The target is a bacterial YolD-like protein.

Target sequence: MSDRARQFMPFSPLKGYYDLIEKCERIKEPKIELTEDMLEIISQKLNKIEKGIMIKVKYYDVDSYVEIEGMISNIDKIYNNLTVIKTVIKFEDIYDISFV

Starting nanobody, numbered sequentially along the chain: QVQLVESGGGLVQAGGSLRLSCAASGSNASILIMGWYRQAPGKQRELVATIGSLGKTKYADSVKGRFTISRDNAKNTVYLQMNSLKPEDTAVYYCRHVVLGGMTLRHYWGQGTQVTVSS

Folding the sequences together gives this model.
């Protein structure tokens, strides 16, 4: 597409301009404040996960929600995170867990 | 274990103000929800206000516009600014924290602080 052609234009400030375009392609959303009832549901689901099962998880990643599906490779109860394939997800950023 | 220490209660005349504080100690877990509840003699404990980790607040209808809840995450402390106090606000006020410890939600309560509003 013409975006690569634009990399060769002397547009000031060119680096910042292309960084902005990349960020705009990712739809930004505010993090949702979970209710106590929603947190209880997530906690119940967290108590059912174990290493080696397949899940689909929706979580807040920097500036938007992302959904990934994969095998749980690690659960860290001390630092409150889980790893899906190679993605480390903090429990506090989880919006929903589904069992595949 | 988490310990909750409440302060700021006391006796005040109607129309006055008080500020309650509740500090949590002894935990490295994330505190997800902080809140205040109250119990008047002969009545059930009722919600006054809650505040989530992102600052979203909820108030009982009876205190809206008069009470303001806030939190200081660095100090693990929740505050309740109580303005335009009425005799009906007389109660023991309890601090509550909801904490995710490992994979389990845990609820911690303070021992309560007396607020008495004289007419």
């Amino acid at each position: 597409m013409s975006d690569r052609a634009r990399q060769f234009m002397p547009f000031s400030p060119l680096k910042g301009y292309y960084d902005l375009i990349e960020k705009c392609e990712r739809i930004k959303e505010p993090k949702i404040e979970l209710t106590e009832d929603m947190l209880e549901i997530i906690s119940q689901k967290l108590n059912k996960i174990e290493k080696g099962i397949m899940i689909k998880v929706k979580y807040y990643d920097v500036d938007s929600y992302v959904e990934i599906e994969g095998m749980i490779s690690n659960i860290d109860k001390i630092y409150n995170n889980l790893t899906v394939i190679k993605t480390v997800i903090k429990f506090e950023d989880i919006y929903d867990i589904s069992f595949v | 274990q988490v310990q909750l220490v409440e302060s700021g209660g006391g006796l005040v005349q109607a129309g006055g103000s008080l500020r309650l504080s509740c500090a949590a100690s002894g935990s490295n877990a994330s505190i997800l929800i902080m809140g205040w509840y109250r119990q008047a003699p002969g009545k059930q404990r009722e919600l006054v206000a809650t505040i989530g980790s992102l600052g979203k607040t909820k108030y009982a209808d009876s205190v809206k516009g008069r009470f303001t809840i806030s939190r200081d995450n660095a100090k693990n402390t929740v505050y309740l600014q109580m303005n335009s106090l009425k005799p009906e606000d007389t109660a023991v006020y309890y601090c509550r924290h909801v904490v995710l410890g490992g994979m389990t939600l845990r609820h911690y309560w303070g021992q309560g602080t007396q607020v008495t509003v004289s007419s």

All structures and effects described here come from computational prediction, with no experimental measurement of binding.

Predicted affinity following Ser30Glu and Leu54Lys turns out far lower than that of the template, the best design so far and at this point the starting nanobody. In the template, Ser30 of CDR1 hydrogen-bonds to target Glu92, and Leu54 of CDR2 rests against target Lys31 and Glu33. The variant has no reliable binding pose. Each substitution puts a charge near a like charge, so repulsion is plausible at either site.

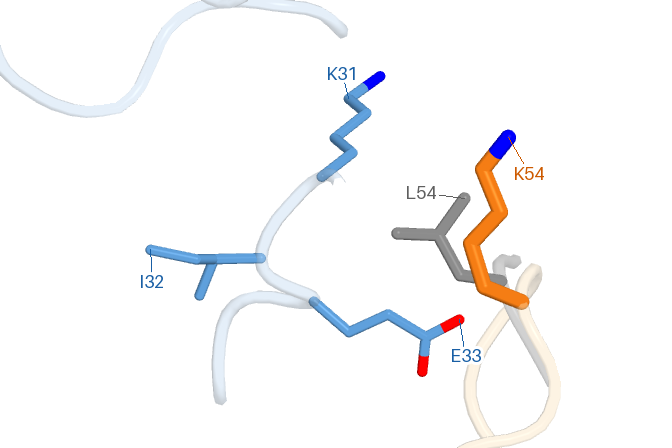
Leu54Lys beside target Lys31, Ile32 and Glu33, with the old side chain in gray, the new one in orange and target residues in blue. Throughout, dashed lines are the polar contacts of just the one model drawn; the discussion ignores those that don't recur across predictions.

With Ser30Gly, Gly55Arg, Thr104Ile and Leu105Asn, the modelled interface is far worse than the template's, and the pose is again uncertain. The substitutions remove the hydroxyl that bonds to target Glu92, enlarge a glycine whose backbone bonds to Glu33, and replace a CDR3 leucine lying on helix residues Leu39 and Glu40. Thr104 only grazes the target. The loss cannot be assigned to any one change.

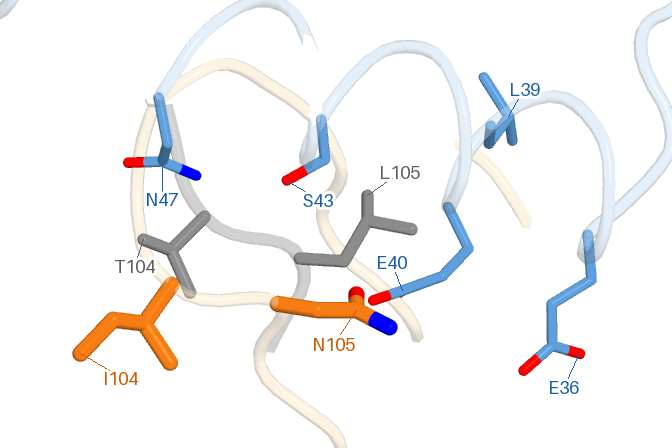
Leu105Asn and Thr104Ile, laid onto the template's pose, with target Glu36, Leu39, Glu40, Ser43 and Asn47.

The Gly102Asp, Met103Ile variant is predicted to associate about as readily as the template, which is kept. Ile103, also hydrophobic, retains the methionine's packing on target Leu46, Asn47, Lys77 and Phe91, along with its backbone bonds to Ser43 and Asn47. Asp102 trades a backbone bond to target Asn80 for contact with Lys77, and the binder's Leu100 leaves Phe91.

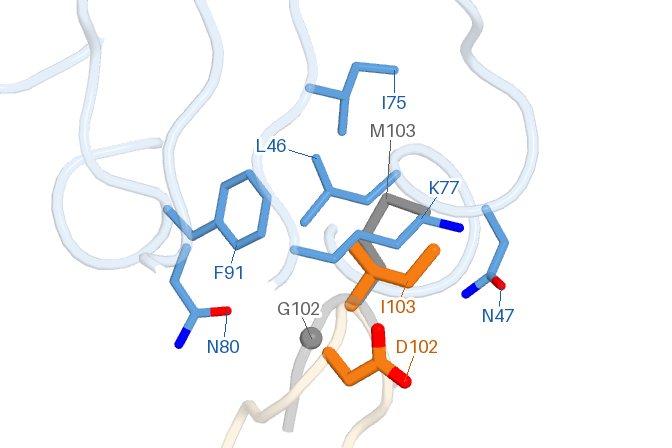
Met103Ile and Gly102Asp with target Leu46, Asn47, Ile75, Lys77, Asn80 and Phe91.

Computed affinity after Gly102Leu and Met103Gly is essentially unchanged, so the template stays. The methionine side chain is gone, but Leu102 now covers target Leu46, Lys77 and Phe91. CDR3 also rearranges its hydrogen bonds to target Ser43, and Thr104 gains one to Glu40. This largely hydrophobic patch can apparently be filled from either of two neighboring loop positions.

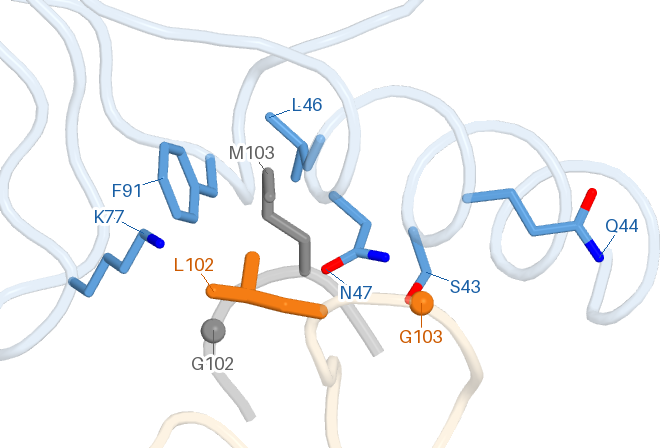
Met103Gly and Gly102Leu, with the template laid onto the new pose, near target Ser43, Leu46, Lys77 and Phe91.

For Leu54Val, the interface is predicted to be better than the template's, and this variant becomes the template. Valine keeps the packing on target Lys31 and Glu33 and the backbone bond to Glu33. Elsewhere, Ser30 settles against target Glu92 and Met103 reaches Ile49, while Ser53 loses its side-chain bond to Glu33. The gain may come from this small resettling, since the contacts at position 54 do not explain it.

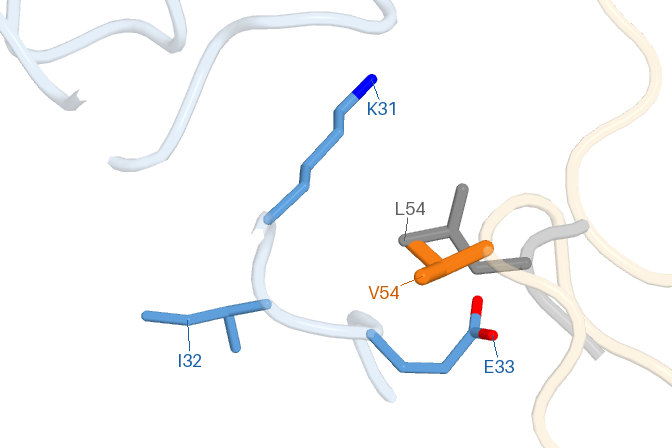
Leu54Val with target Lys31, Ile32 and Glu33.

The Lys56His variant is expected to bind about as readily as the template and is not adopted. Both residues lie against target Glu33 and bond to it through the backbone. The lysine's positive charge therefore seems to add little, even beside a glutamate.

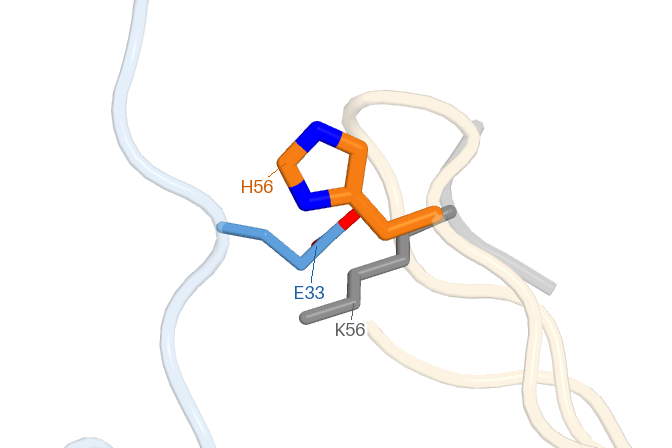
Lys56His with target Glu33.

Predicted affinity following Thr104His stays about the same, and so does the template. Threonine and histidine alike only brush target Ser43 and Asn47. Although both its CDR3 neighbors are well engaged, this side chain appears to sit at the edge of the interface.

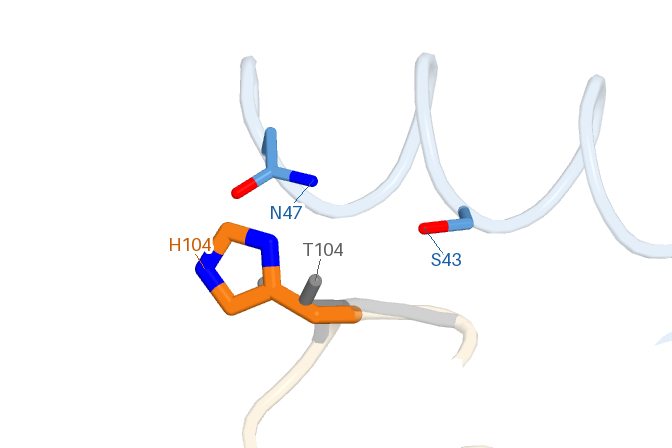
Thr104His with target Ser43 and Asn47.

With Val54Gly, the computed interface is far worse than the template's, and no dependable pose emerges. Glycine has no side chain to lay against target Lys31 and Glu33. Its flexibility may also loosen the CDR2 turn whose backbone holds Glu33. As a lone substitution, it shows how much the prediction depends on this position.

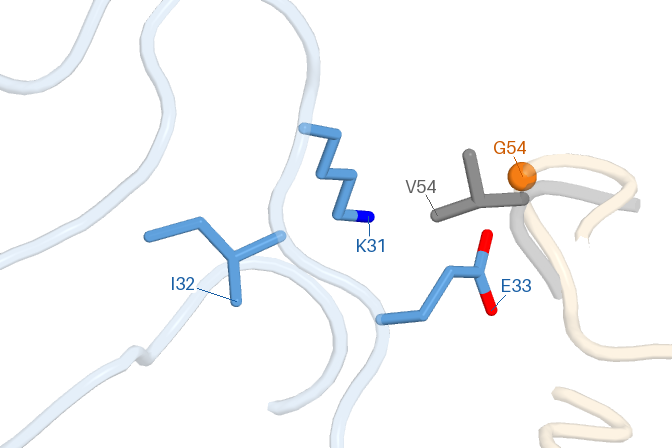
Val54Gly with target Lys31, Ile32 and Glu33.

The His107Arg variant is predicted to associate more readily than the template and replaces it. The CDR3 histidine scarcely reaches target Glu36, whereas arginine forms salt bridges with both Glu36 and Glu40. These glutamates lie one helical turn apart, a spacing that suits a long side chain with a broad, positively charged tip.

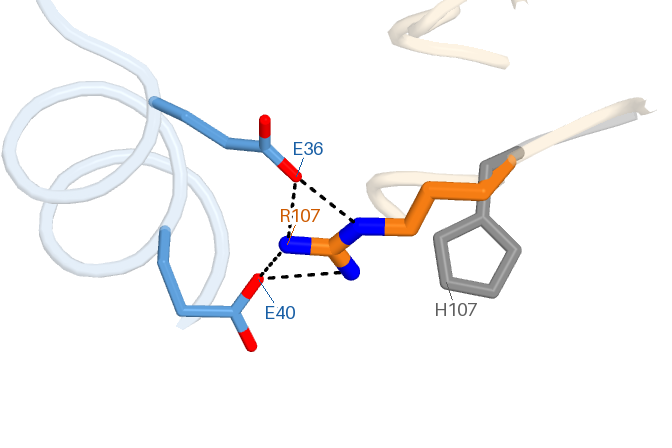
His107Arg with target Glu36 and Glu40.

Modelled affinity after Asn28Ala and Arg96Glu turns out far lower. Asn28 of CDR1 only skims target Ile78, Tyr79 and Asn80, but Arg96 of CDR3 forms a salt bridge with Glu36. Neither replacement holds a steady contact, and Arg107 loses its bridge to target Glu40. Reversing the charge beside the acidic helix is the likelier cause, though it is not tested alone.

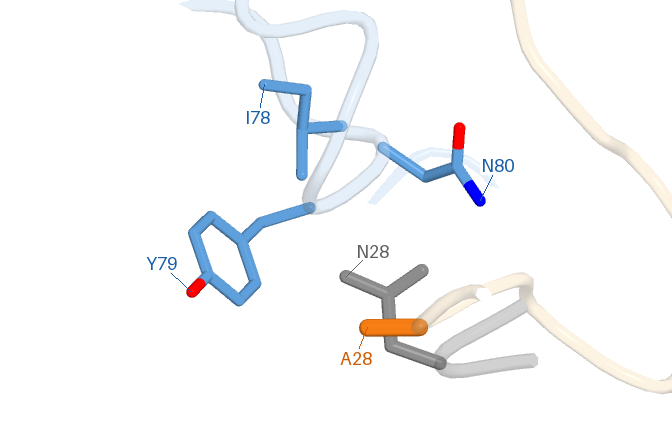
Asn28Ala with target Ile78, Tyr79 and Asn80.

For Ser30Ile, the predicted interface is about equal to that of the template, which stands. Isoleucine gives up the hydrogen bond to target Glu92 and instead packs against both Asn80 and Glu92, while the binder's Leu100 slips off target Leu46. The hydrogen bond seems dispensable when packing takes its place.

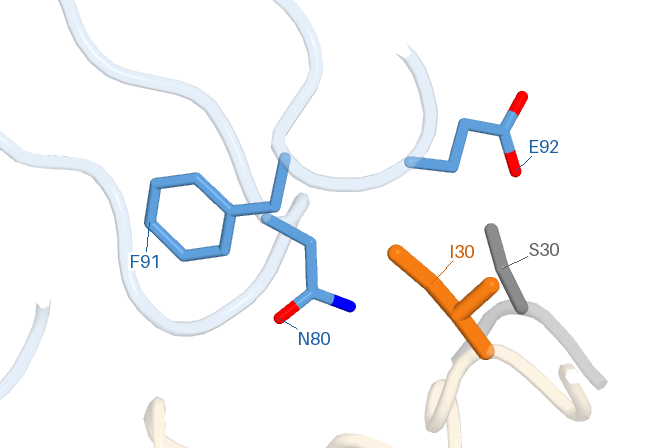
Ser30Ile with target Asn80, Phe91 and Glu92.

The variant carrying Lys56Tyr, Gly102Ser, Thr104Val and Leu105Lys is expected to associate far less readily than the template. Tyr56 preserves the contacts with target Glu33, but the pose shifts. Lys105 makes none of the leucine's contacts with target Leu39, Glu40 and Ser43, Ser102 loses the bond to Asn80, Val104 has no stable contact, and Met103 lets go of Ser43 and Leu46. Losing Leu105 may be central, as this hydrophobic residue is also replaced in the earlier variant with Asn105, but neither variant isolates it.

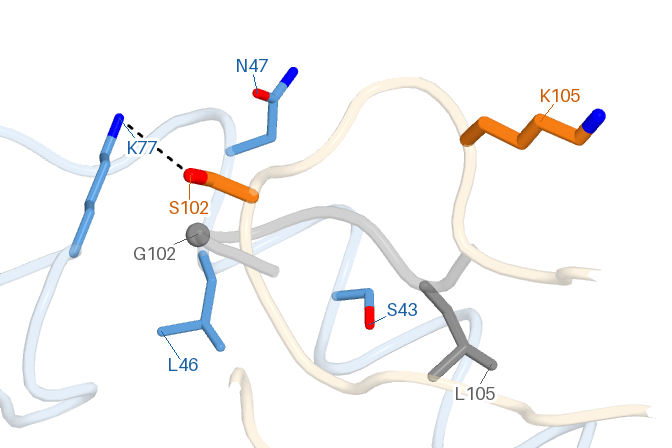
Leu105Lys and Gly102Ser, with the template laid onto the new pose, near target Ser43, Leu46, Asn47 and Lys77.

Predicted affinity following Leu32Phe and Ser53Arg is higher, and both substitutions enter the template. In CDR1, Leu32 contacts only target Leu39, while the larger phenylalanine ring also reaches Leu34 and Glu92. In CDR2, Arg53 keeps the backbone bond to target Glu33 and adds a salt bridge to Glu92. The binder's Val98 and Arg107 also close in on target Glu36. Both wider packing and charge pairing could contribute.

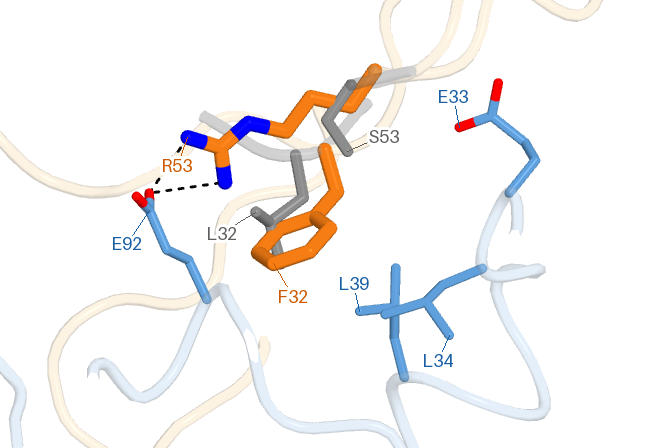
Leu32Phe and Ser53Arg with target Glu33, Leu34, Leu39 and Glu92.

With Gly52Ile, the modelled interface is far worse than the template's. Glycine hardly touches target Glu33, and isoleucine does pack against it, but Arg53 and Val54 both lose their backbone bonds to that glutamate. The branched side chain probably takes up room that Glu33 needs to nest in CDR2, so one new contact comes at the expense of several others.

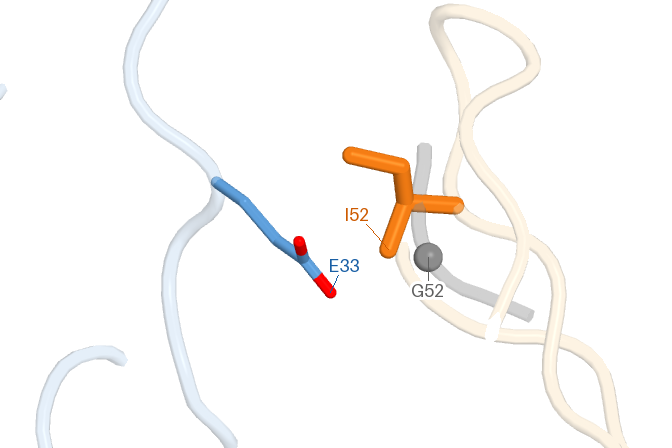
Gly52Ile with target Glu33.

The Ile33Arg variant is predicted to bind far less readily than the template. The binder's Ile33, in CDR1, lies on target Glu36 and Leu39. Arginine stays against Glu36 and hydrogen-bonds to the backbone of target Leu34, but it abandons Leu39 and forms no salt bridge. Leu100 also loses target Phe91. Despite the acidic surroundings, this spot appears to call for hydrophobic packing.

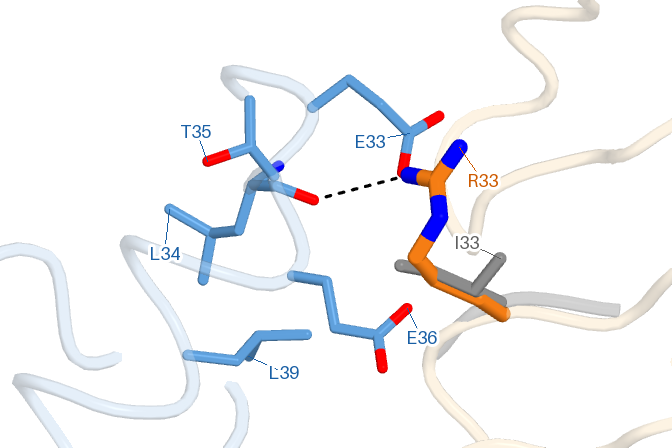
Ile33Arg with target Glu33, Leu34, Thr35, Glu36 and Leu39.

Computed affinity after Val98Ala turns out lower. This CDR3 valine packs against target Glu36, which the shorter alanine can barely reach. The valine probably covers the nonpolar stem of the glutamate while the binder's Arg96 and Arg107 pair with its charged end.

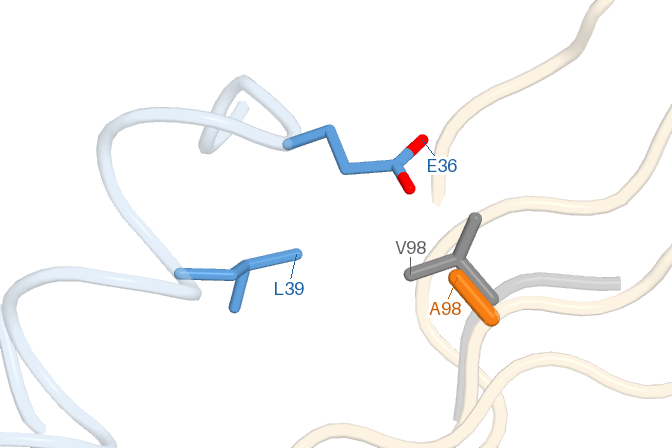
Val98Ala with target Glu36 and Leu39.

For Phe32Leu, the interface is predicted to be worse than the template's. Returning to leucine keeps the contact with target Leu39 but gives up those with Leu34 and Glu92. Because Arg53 remains, this variant shows that the phenylalanine makes its own contribution, presumably through its broader surface.

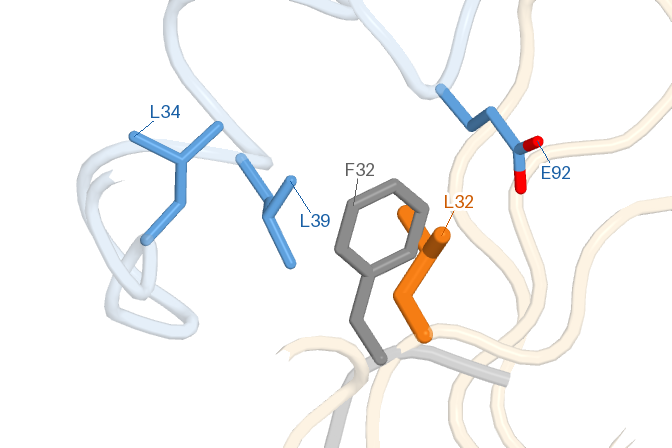
Phe32Leu with target Leu34, Leu39 and Glu92.

The variant with Ala29Phe, Ser30Ile, Val54Leu and Gly101Val is expected to associate more readily than the template and takes its place. Ile30 again exchanges a hydrogen bond for packing on target Asn80 and Glu92, and Leu54 makes the same contacts as valine. Phe29 only grazes target Asn80, Val101 has no lasting contact, and Phe32 drops away from Leu34. The contacts offer no clear explanation. Ser30Ile alone was neutral and valine earlier outdid leucine at position 54, so the credit belongs to the set as a whole.

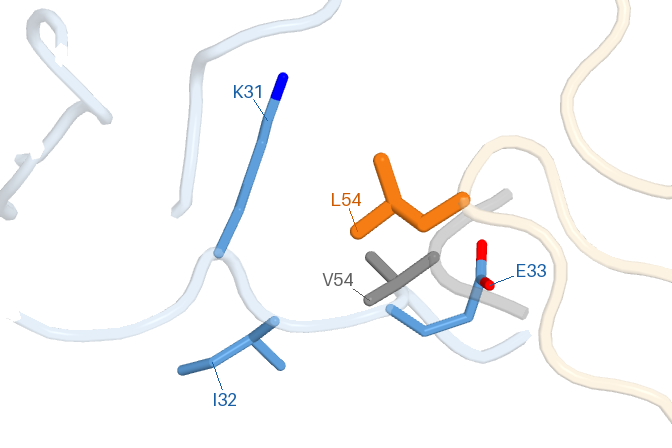
Val54Leu with target Lys31, Ile32 and Glu33.

Predicted affinity following Ile30Gln, Leu54Lys, Val98Asn and Met103Ala is far lower, with no trustworthy pose. Four hydrophobic side chains become polar or small at once. In the template, Ile30 covers target Asn80 and Glu92, Leu54 covers Lys31 and Glu33, Val98 covers Glu36, and Met103 spans Leu46, Ile49, Ile75, Lys77 and Phe91. Unlike the earlier Met103Gly variant, this one has no Leu102 to fill that patch, though the four effects cannot be separated.

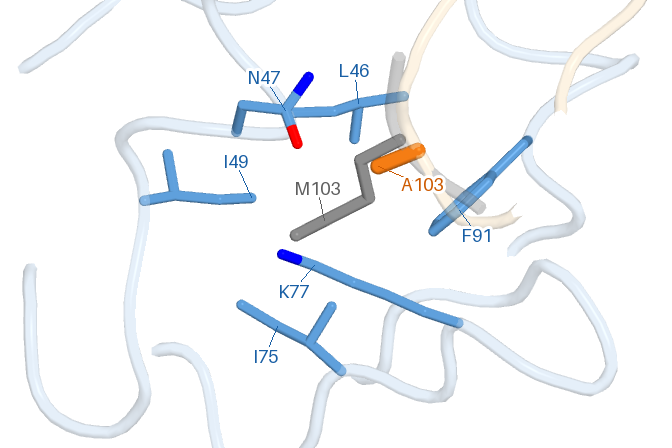
Met103Ala with target Leu46, Asn47, Ile49, Ile75, Lys77 and Phe91.

The best design overall is the last template, which differs from the start by Ala29Phe, Ser30Ile, Leu32Phe, Ser53Arg, Gly101Val and His107Arg, with position 54 back at leucine. It is predicted to bind far better than the starting nanobody, and its interface is modelled with confidence.

Final sequence: QVQLVESGGGLVQAGGSLRLSCAASGSNFIIFIMGWYRQAPGKQRELVATIGRLGKTKYADSVKGRFTISRDNAKNTVYLQMNSLKPEDTAVYYCRHVVLVGMTLRRYWGQGTQVTVSS

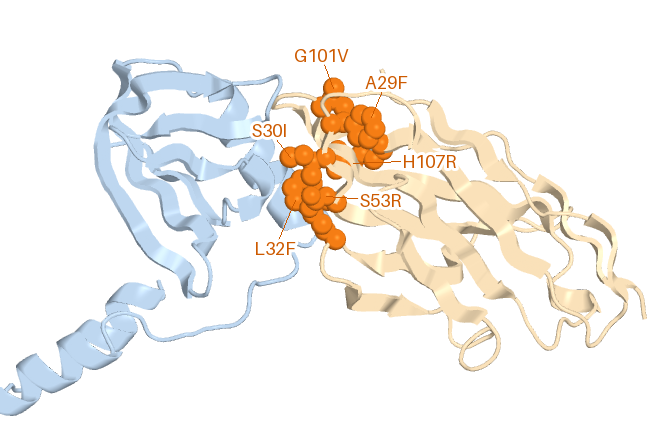
The whole final complex, with the target in pale blue, the binder in pale orange and side chains that differ from the start as orange spheres.

The predictions favor a binder that pairs with this target's glutamates while covering the hydrophobic surface between them. Arginines at binder positions 96 and 107 engage the helix bearing target Glu36 and Glu40, and Arg53 pairs with Glu92, although its separate benefit is not established. Target Glu33 is held by the CDR2 backbone from positions 53 to 56, which does best with glycine at 52 and leucine or valine at 54.

The favored packing comes from binder Phe32, Ile33 and Leu105 around target Leu39, from Val98 against Glu36, and from a sizeable hydrophobic residue at 103, or alternatively 102, on the Leu46 and Phe91 patch. There is some latitude elsewhere, as position 30 accepts serine or isoleucine, and 56 and 104 each accept histidine.

The predictions argue against bulk at binder position 52, glycine at 54, arginine at 33 and smaller side chains at 32 or 98. Glutamate at 30 or 96, lysine at 54 and polar residues at 105 also look unfavorable, though each appears only alongside other substitutions.